The target was xanthine-guanine phosphoribosyltransferase from Agrobacterium fabrum.

Target sequence: MSLPDKAFPVSWDQFHRDARALAWRLAGLDKEFRAIVCITRGGLVPAAIISRELNIRMIDTVCIATRHDYVNQGDTVLLKGVAPELTTDAGEGVLVVDDLTDTGKTALEVREMLPRAHFACVYAKPKGVPTIDTFVTEVSQDTWIYFPWDMGFTYQEPIAKGSRG

Starting antibody Fv, numbered sequentially along each chain: VH: EVQLQQSGPELVKPGASVKMSCKASGYTFTDSAFNWVKQSHGKSLEWIGRIDARNGKTFYNQKFKGKATLTVDKSSRTAHMELRSLTSADSALYFCVRNPYYLLTGLHYWGQGTTVTVSS VL: DILLTQSPAILSVSPGERVSFSCRASQSIKIVLHWYQQRTNGSPRLVIKYALFLESGIPSRFSGSGSGTDFTLSINSVESEDIADYYCQQGYDYPVTFGGGTKLEIK

Folding the sequences together gives this model.
Amino acid sequence: MSLPDKAFPVSWDQFHRDARALAWRLAGLDKEFRAIVCITRGGLVPAAIISRELNIRMIDTVCIATRHDYVNQGDTVLLKGVAPELTTDAGEGVLVVDDLTDTGKTALEVREMLPRAHFACVYAKPKGVPTIDTFVTEVSQDTWIYFPWDMGFTYQEPIAKGSRG
Amino acid sequence: EVQLQQSGPELVKPGASVKMSCKASGYTFTDSAFNWVKQSHGKSLEWIGRIDARNGKTFYNQKFKGKATLTVDKSSRTAHMELRSLTSADSALYFCVRNPYYLLTGLHYWGQGTTVTVSS
Amino acid sequence: DILLTQSPAILSVSPGERVSFSCRASQSIKIVLHWYQQRTNGSPRLVIKYALFLESGIPSRFSGSGSGTDFTLSINSVESEDIADYYCQQGYDYPVTFGGGTKLEIK
């Protein structure tokens, strides 16, 4: 009998501490980062914390979604790329930030744009670990992470429920 | 579906130039970047360069600067490569490879290749 | 330029055997290494991307491992359709470069 999925709820205080721990590890690398590229949406909060802690003022975003059509099942779609000046030297000196790497698929897509960038996540699952350079905590592949922006006292659905109309 | 149709074989004399084509279908042309790859008789593969179909920006392998010229024609949805001042060393199979413009690495969609034979 | 050295030049194995292809980079390229299969008279086909990840439509008997400078492509149980040349390619820095290839033969 397989075990049920594990839960890993994260409070705002815990997330803040973990993101600062990530910033400490990044500071210890003897690298100067010229910019942050955050992978939206989950990268937004840790990027803000790391930007402040490492005094990096240049922050850009990259927005990738999974395409859903029969022929290209599993492909990604670039909703918003990075500023062209950040692709200089294949992204050397750029810090890419996300909250979590699960399978690593999103990280690979961004690395194709920024092959020499440094990739950092707060949390990592085993399948995603090979795709990034720095992380704080590894959890099992079947762990559900509940991020503080998804929580009140319990999980909260987004206010906008997928209707466009 | 993505399809790349490259132009047919070329038999040319030393010193001449040749221009080959790579016509794309099944994908938005302006969302593409086109790479060109040379395969010599010894099976070695060499990257020639890349052109972004959106804005015509090119990146060349230094080895092929002055030898190869990459262009795109949006109206015909065709990428072109011209090789000039041909020598026997240029006899090879030349592949056109199409990627989304924002992907800088990985060579995803390969054409069938164009054979160039330079004979005296 | 980043040099990729593939070894051996030729692998000769019996059907059903496990085979491994080696690619060594002249400097760290992290995981930005891709593997291609090219059958006789065919175009190269992407098999493994980013050292580790199987491309869609490629049989699960193919796998990749490695990071940094040492990379391996493996086929668990070789089939006759796997007869081909195999190339590694780095996309970490310009110019894009390829290994010299390894030919797979079936005894």

All structures and binding outcomes here were predicted by computation, and none was measured.

Given the heavy-chain replacement Y102I, in CDR-H3, the antibody was predicted to bind the target better. Tyr102 had packed against Leu78 in a strand of the target, whereas the isoleucine made no lasting contact, and heavy-chain Tyr101 took over at Leu78. Heavy-chain Leu104 also lost its backbone hydrogen bond with the target's Glu112 and its packing on Met113. These changes showed that the loop could cover Leu78 in more than one way, but they did not explain the gain. The mutant became the running best.

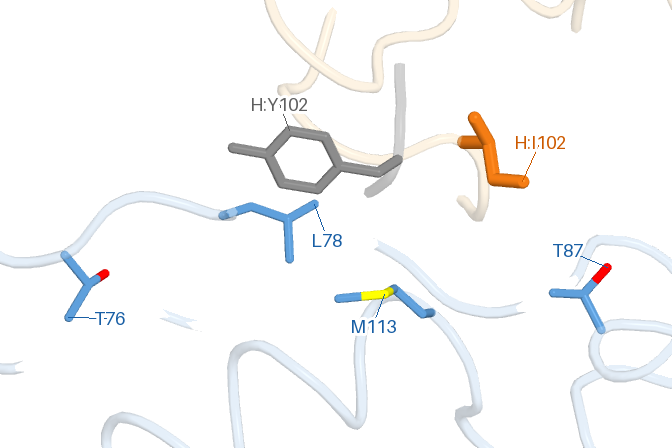
Heavy-chain Y102I is shown with the old side chain in gray, the new one in orange, and the target's Thr76, Leu78, Thr87 and Met113 in blue. In every panel, a dashed line is a polar contact in that particular model; the discussion ignores those that don't recur across predictions.

For heavy-chain Y101R, the computed binding was greatly weakened relative to the running best. Tyr101 had rested on the target's Leu78 and Met113, and with arginine the complex could not be modelled reliably. An aromatic ring suits such nonpolar side chains, while a charged group is costly to bury against them, which may account for the loss. Tyr101 stayed.

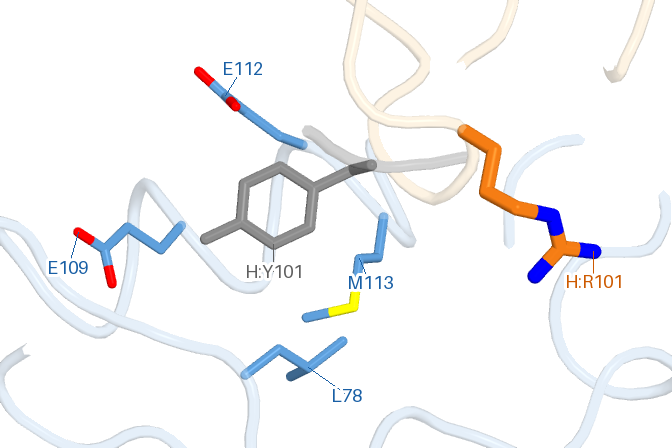
Heavy-chain Y101R is shown with the target's Leu78, Glu109, Glu112 and Met113.

The modelled interaction of the light-chain Y50F mutant, altered in CDR-L2, gained strength over the running best. Tyr50 had packed on Leu108, Arg111 and Glu112 along a target helix and had hydrogen-bonded to the Glu112 backbone. Phenylalanine kept the packing without that bond, and heavy-chain Thr105 gained a hydrogen bond to Glu112. The ring was apparently the useful part, and removing its hydroxyl may have let Glu112 settle against another partner. Phe50 was carried forward.

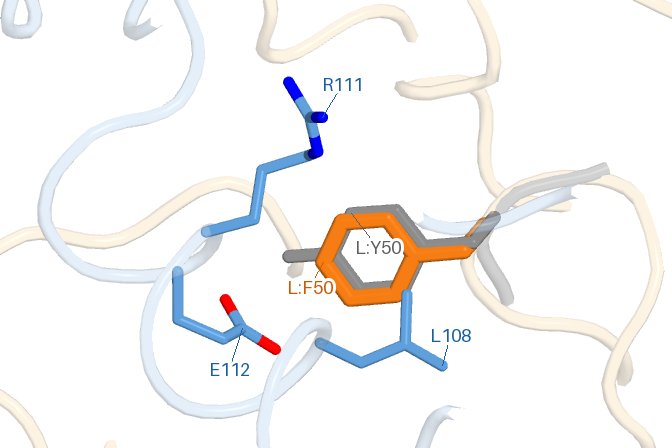
Light-chain Y50F is shown with the target's Leu108, Arg111 and Glu112.

Heavy-chain L103K, in CDR-H3, greatly strengthened predicted binding. In the running best, Leu103 had touched the target's Thr87 and Met113, whereas the lysine lay against Glu112. Lysine offers a hydrocarbon stem for packing and a positive tip, and this face of the helix carries the acidic Glu109 as well as Glu112. Better charge matching was therefore a plausible source of the gain. Lys103 joined Ile102 and Phe50 in the running best.

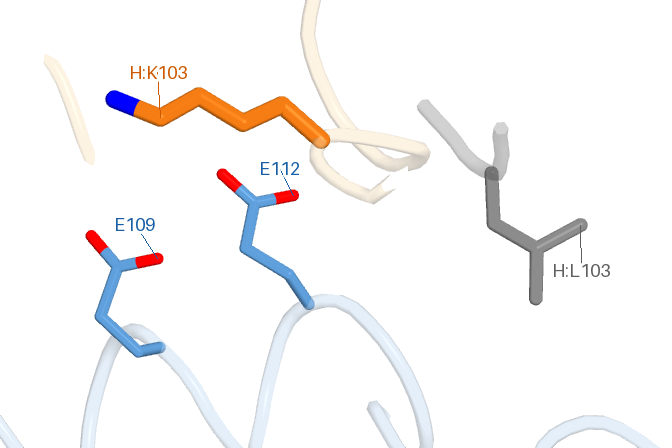
Heavy-chain L103K is shown with the target's Glu109 and Glu112, the old binder overlaid on the new pose.

Next came light-chain K30L, in CDR-L1, whose predicted binding was far weaker than that of the running best. Lys30 had packed and formed a salt bridge with the target's Asp133 and had hydrogen-bonded to the backbone of Ala117. Leucine could make neither polar interaction and only grazed Arg111 and Pro115. Other light-chain packing disappeared too: Val32 on Arg111, Tyr92 on Pro115, and Asp93 on Arg116. The lysine seemed to anchor this part of the light chain, with benefits that outweighed sitting near the target's positive Lys31 and Arg111. It was retained.

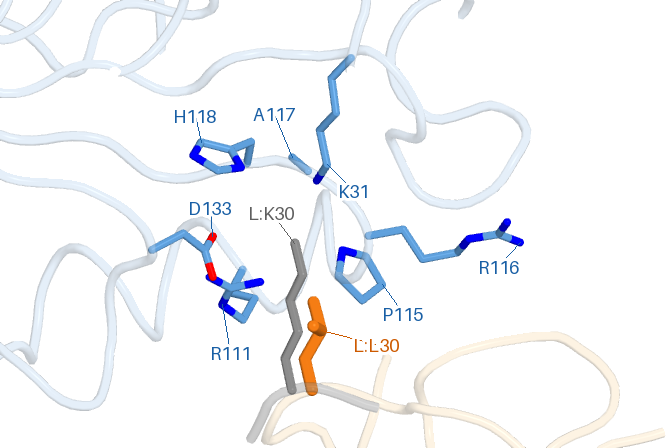
Light-chain K30L is shown with the target's Lys31, Arg111, Pro115, Arg116, Ala117, His118 and Asp133.

With heavy-chain I102Y, which restored the original residue, the antibody was expected to bind better. Ile102 had by then come to pack on the target's Leu78, and the tyrosine covered both Leu78 and Met113 and hydrogen-bonded to Glu109. Heavy-chain Leu104 regained its packing on Met113, and its hydrogen bond with Glu112 again ran from backbone to backbone. Opposite replacements at one position had thus each been favored, which suggested that the preference depended on the surroundings. With Lys103 and Phe50 present, the larger ring perhaps filled the site better. Tyr102 was carried forward.

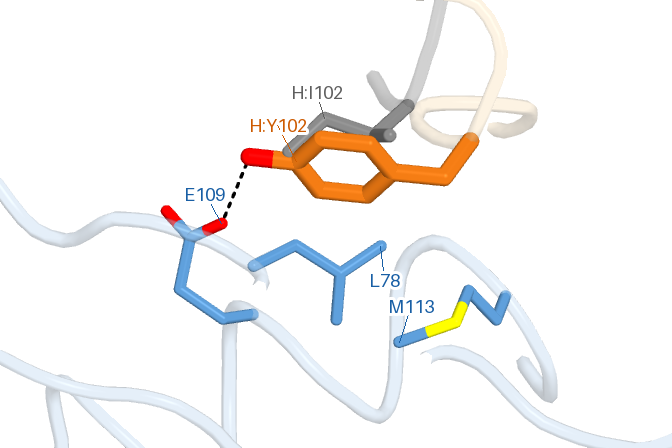
Heavy-chain I102Y is shown with the target's Leu78, Glu109 and Met113.

For heavy-chain H108K, in CDR-H3, computed binding was essentially unchanged from the running best. His108 had only brushed the target's Glu112, and the lysine found no steady partner. A positive charge near the acidic helix was apparently of little use unless it was placed to engage it. His108 stayed.

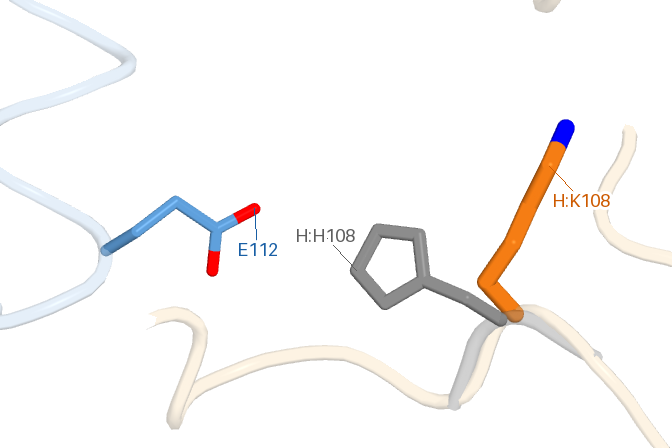
Heavy-chain H108K is shown with the target's Glu112.

The modelled interaction of the light-chain D93T mutant, altered in CDR-L3, kept about the strength of the running best. Asp93 had packed against Arg116 in a target loop and formed a salt bridge with it, while the neutral threonine scarcely reached it. That bridge seemed to add little, as can happen when water competes for both charges. The replacement was not adopted.

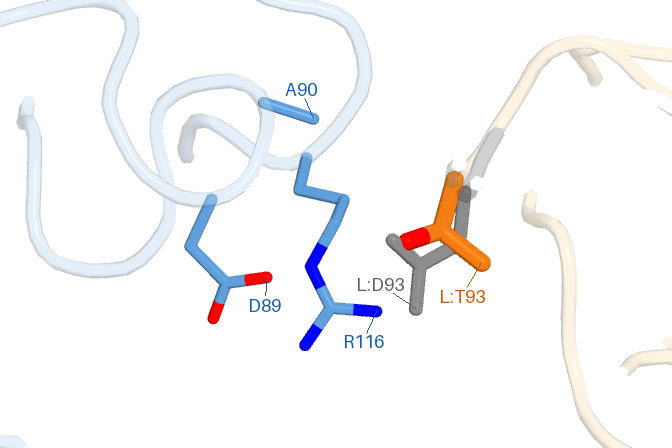
Light-chain D93T is shown with the target's Asp89, Ala90 and Arg116.

Light-chain D93E left predicted binding much as it was. Glutamate preserved the salt bridge to the target's Arg116 but not the packing that aspartate had made. The same charge on a longer side chain offered no evident advantage, and Asp93 remained.

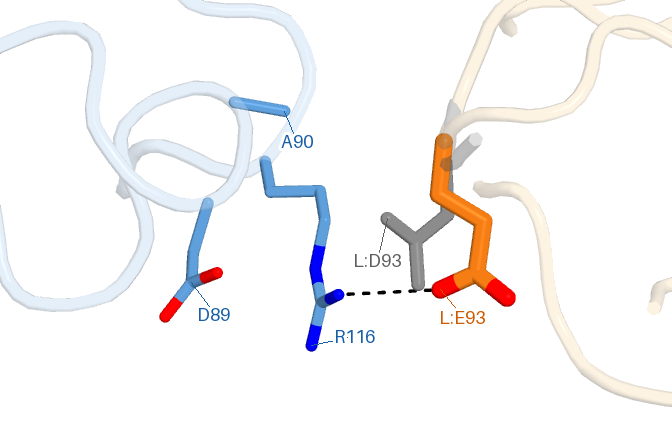
Light-chain D93E is shown with the target's Asp89, Ala90 and Arg116.

Then came light-chain L52F, in CDR-L2, whose predicted binding was on par with that of the running best. Leucine and phenylalanine both packed on the target's Pro130. Either nonpolar side chain seemed able to cover the proline ring, and the extra bulk reached no new partner. Leu52 was kept.

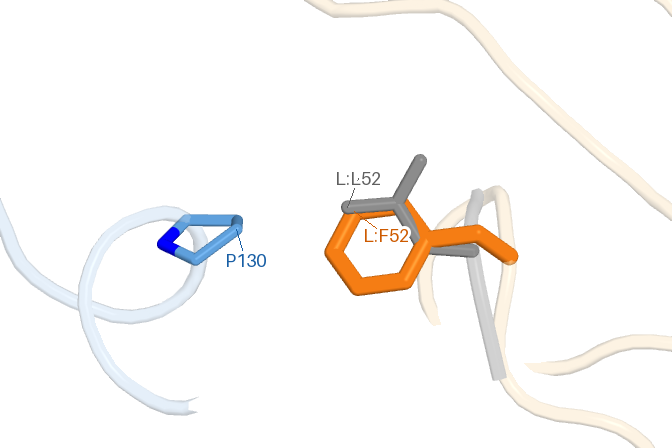
Light-chain L52F is shown with the target's Pro130.

Given heavy-chain Y102F, the antibody was expected to bind about as well as before. Phenylalanine kept the packing on the target's Leu78 and Met113 but could not hydrogen-bond to Glu109. Nearby in the heavy chain, Tyr101 gained contact with Leu78, while Leu104 left Met113 and gained a backbone hydrogen bond to Glu112. In this setting the ring appeared to matter more than the hydroxyl, although the loop's adjustments may have offset a small loss. Tyr102 stayed.

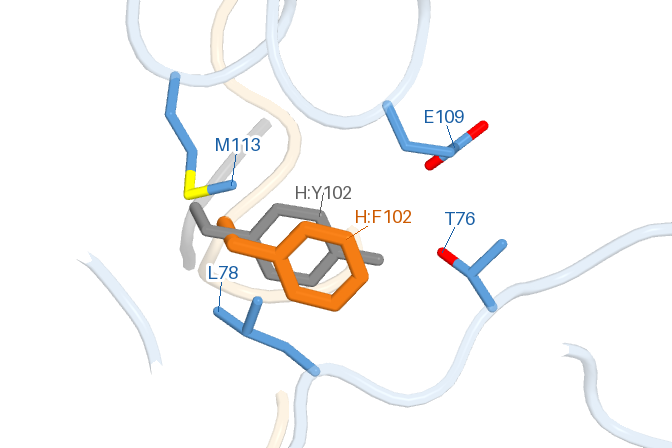
Heavy-chain Y102F is shown with the target's Thr76, Leu78, Glu109 and Met113.

For light-chain F53Y, in CDR-L2, computed binding was about level with the running best. Phe53 had packed on the target's Leu108 and Thr131, and tyrosine kept only the Leu108 contact, while light-chain Tyr94 newly touched Ala90. The added hydroxyl formed no hydrogen bond with the target, and the packing changes may have balanced out. Phe53 was retained.

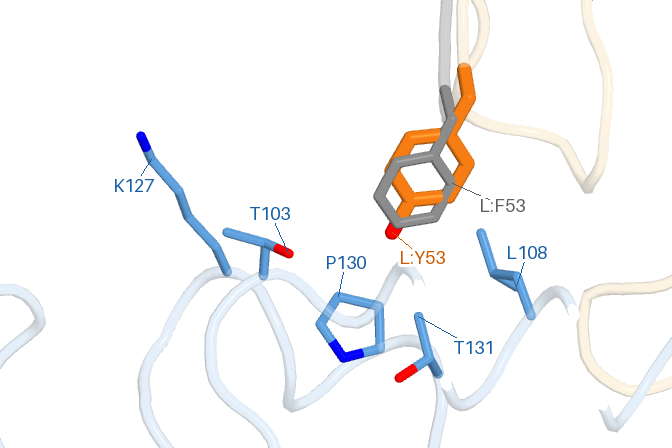
Light-chain F53Y is shown with the target's Thr103, Leu108, Lys127, Pro130 and Thr131.

The modelled interaction of the light-chain D93L mutant roughly matched the running best in strength. Leucine packed on the target's Arg116 without aspartate's salt bridge, and light-chain Val32 lost its contact with Arg111. Acidic, neutral polar and nonpolar residues had now all fared alike here, suggesting that the interface depended little on this side chain. Asp93 stayed.

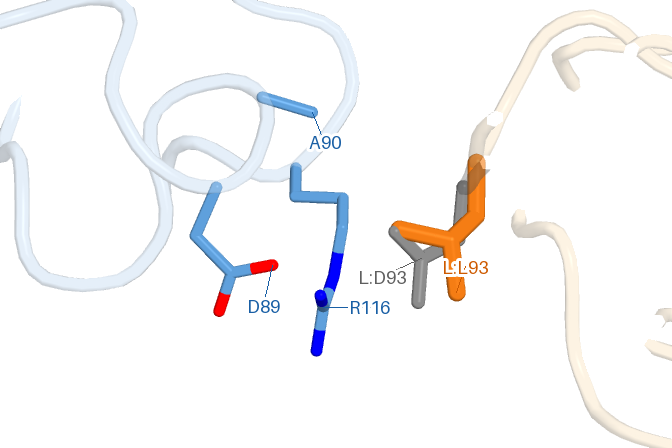
Light-chain D93L is shown with the target's Asp89, Ala90 and Arg116.

Light-chain V96P, in CDR-L3, left predicted binding effectively unchanged. Neither valine nor proline made steady contact with the target, and any stiffening of the loop by proline brought no apparent benefit. Val96 was kept.

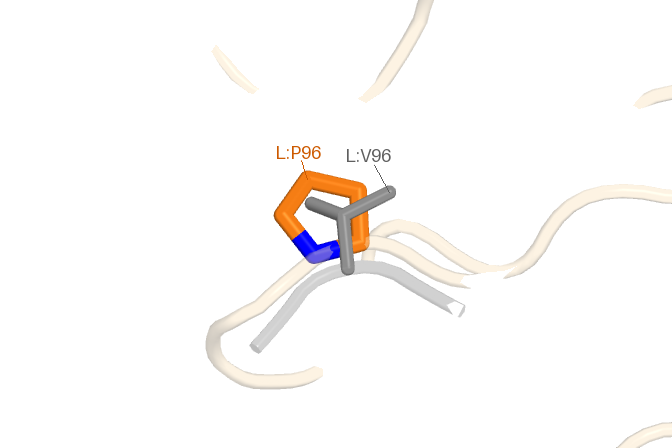
Light-chain V96P is shown alone, with no target residue near enough to draw.

The best design overall was the one reached with I102Y. Because that replacement undid Y102I, the design differed from the start only by heavy-chain L103K and light-chain Y50F. Its interface was modelled with confidence, and its predicted binding was far better than that of the starting antibody.

Final design: VH: EVQLQQSGPELVKPGASVKMSCKASGYTFTDSAFNWVKQSHGKSLEWIGRIDARNGKTFYNQKFKGKATLTVDKSSRTAHMELRSLTSADSALYFCVRNPYYKLTGLHYWGQGTTVTVSS VL: DILLTQSPAILSVSPGERVSFSCRASQSIKIVLHWYQQRTNGSPRLVIKFALFLESGIPSRFSGSGSGTDFTLSINSVESEDIADYYCQQGYDYPVTFGGGTKLEIK

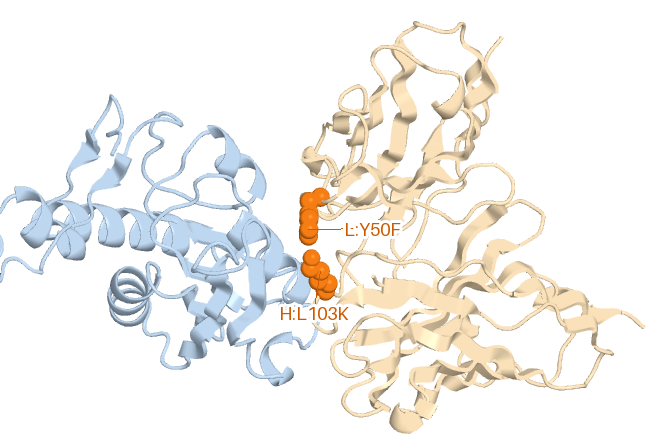
The whole final complex is shown with the target in pale blue, the binder in pale orange, and the side chains that differ from the start as orange spheres.

Taken together, the predictions favored a binder that met the target's helix from Leu108 to Met113 with both packing and complementary charge. In the heavy chain, they favored lysine at 103, which in the final model packed on Glu112 and formed a salt bridge with Glu109. Beside it, an aromatic ring at 102 covered Leu78 and Met113, with tyrosine and phenylalanine serving about equally, though isoleucine had been preferred to tyrosine in the starting background. Heavy-chain Leu104 and Thr105 added hydrogen bonds to Glu112 and packing on Met113 and Pro115, but were never varied.

In the light chain, the predictions favored phenylalanine over tyrosine at 50, against Leu108, Arg111 and Glu112, and lysine at 30, reaching Asp133 and the Ala117 backbone. Leucine or phenylalanine at 52 suited Pro130, and either phenylalanine or tyrosine at 53 suited Leu108. Light-chain Ile31, Val32 and Tyr92 supplied further packing that went untested. The replacements tried at light-chain 93 and 96 and heavy-chain 108 made little predicted difference. The changes to avoid were trading light-chain Lys30 for a nonpolar residue such as leucine, and putting arginine in place of heavy-chain Tyr101 beside the target's nonpolar Leu78 and Met113.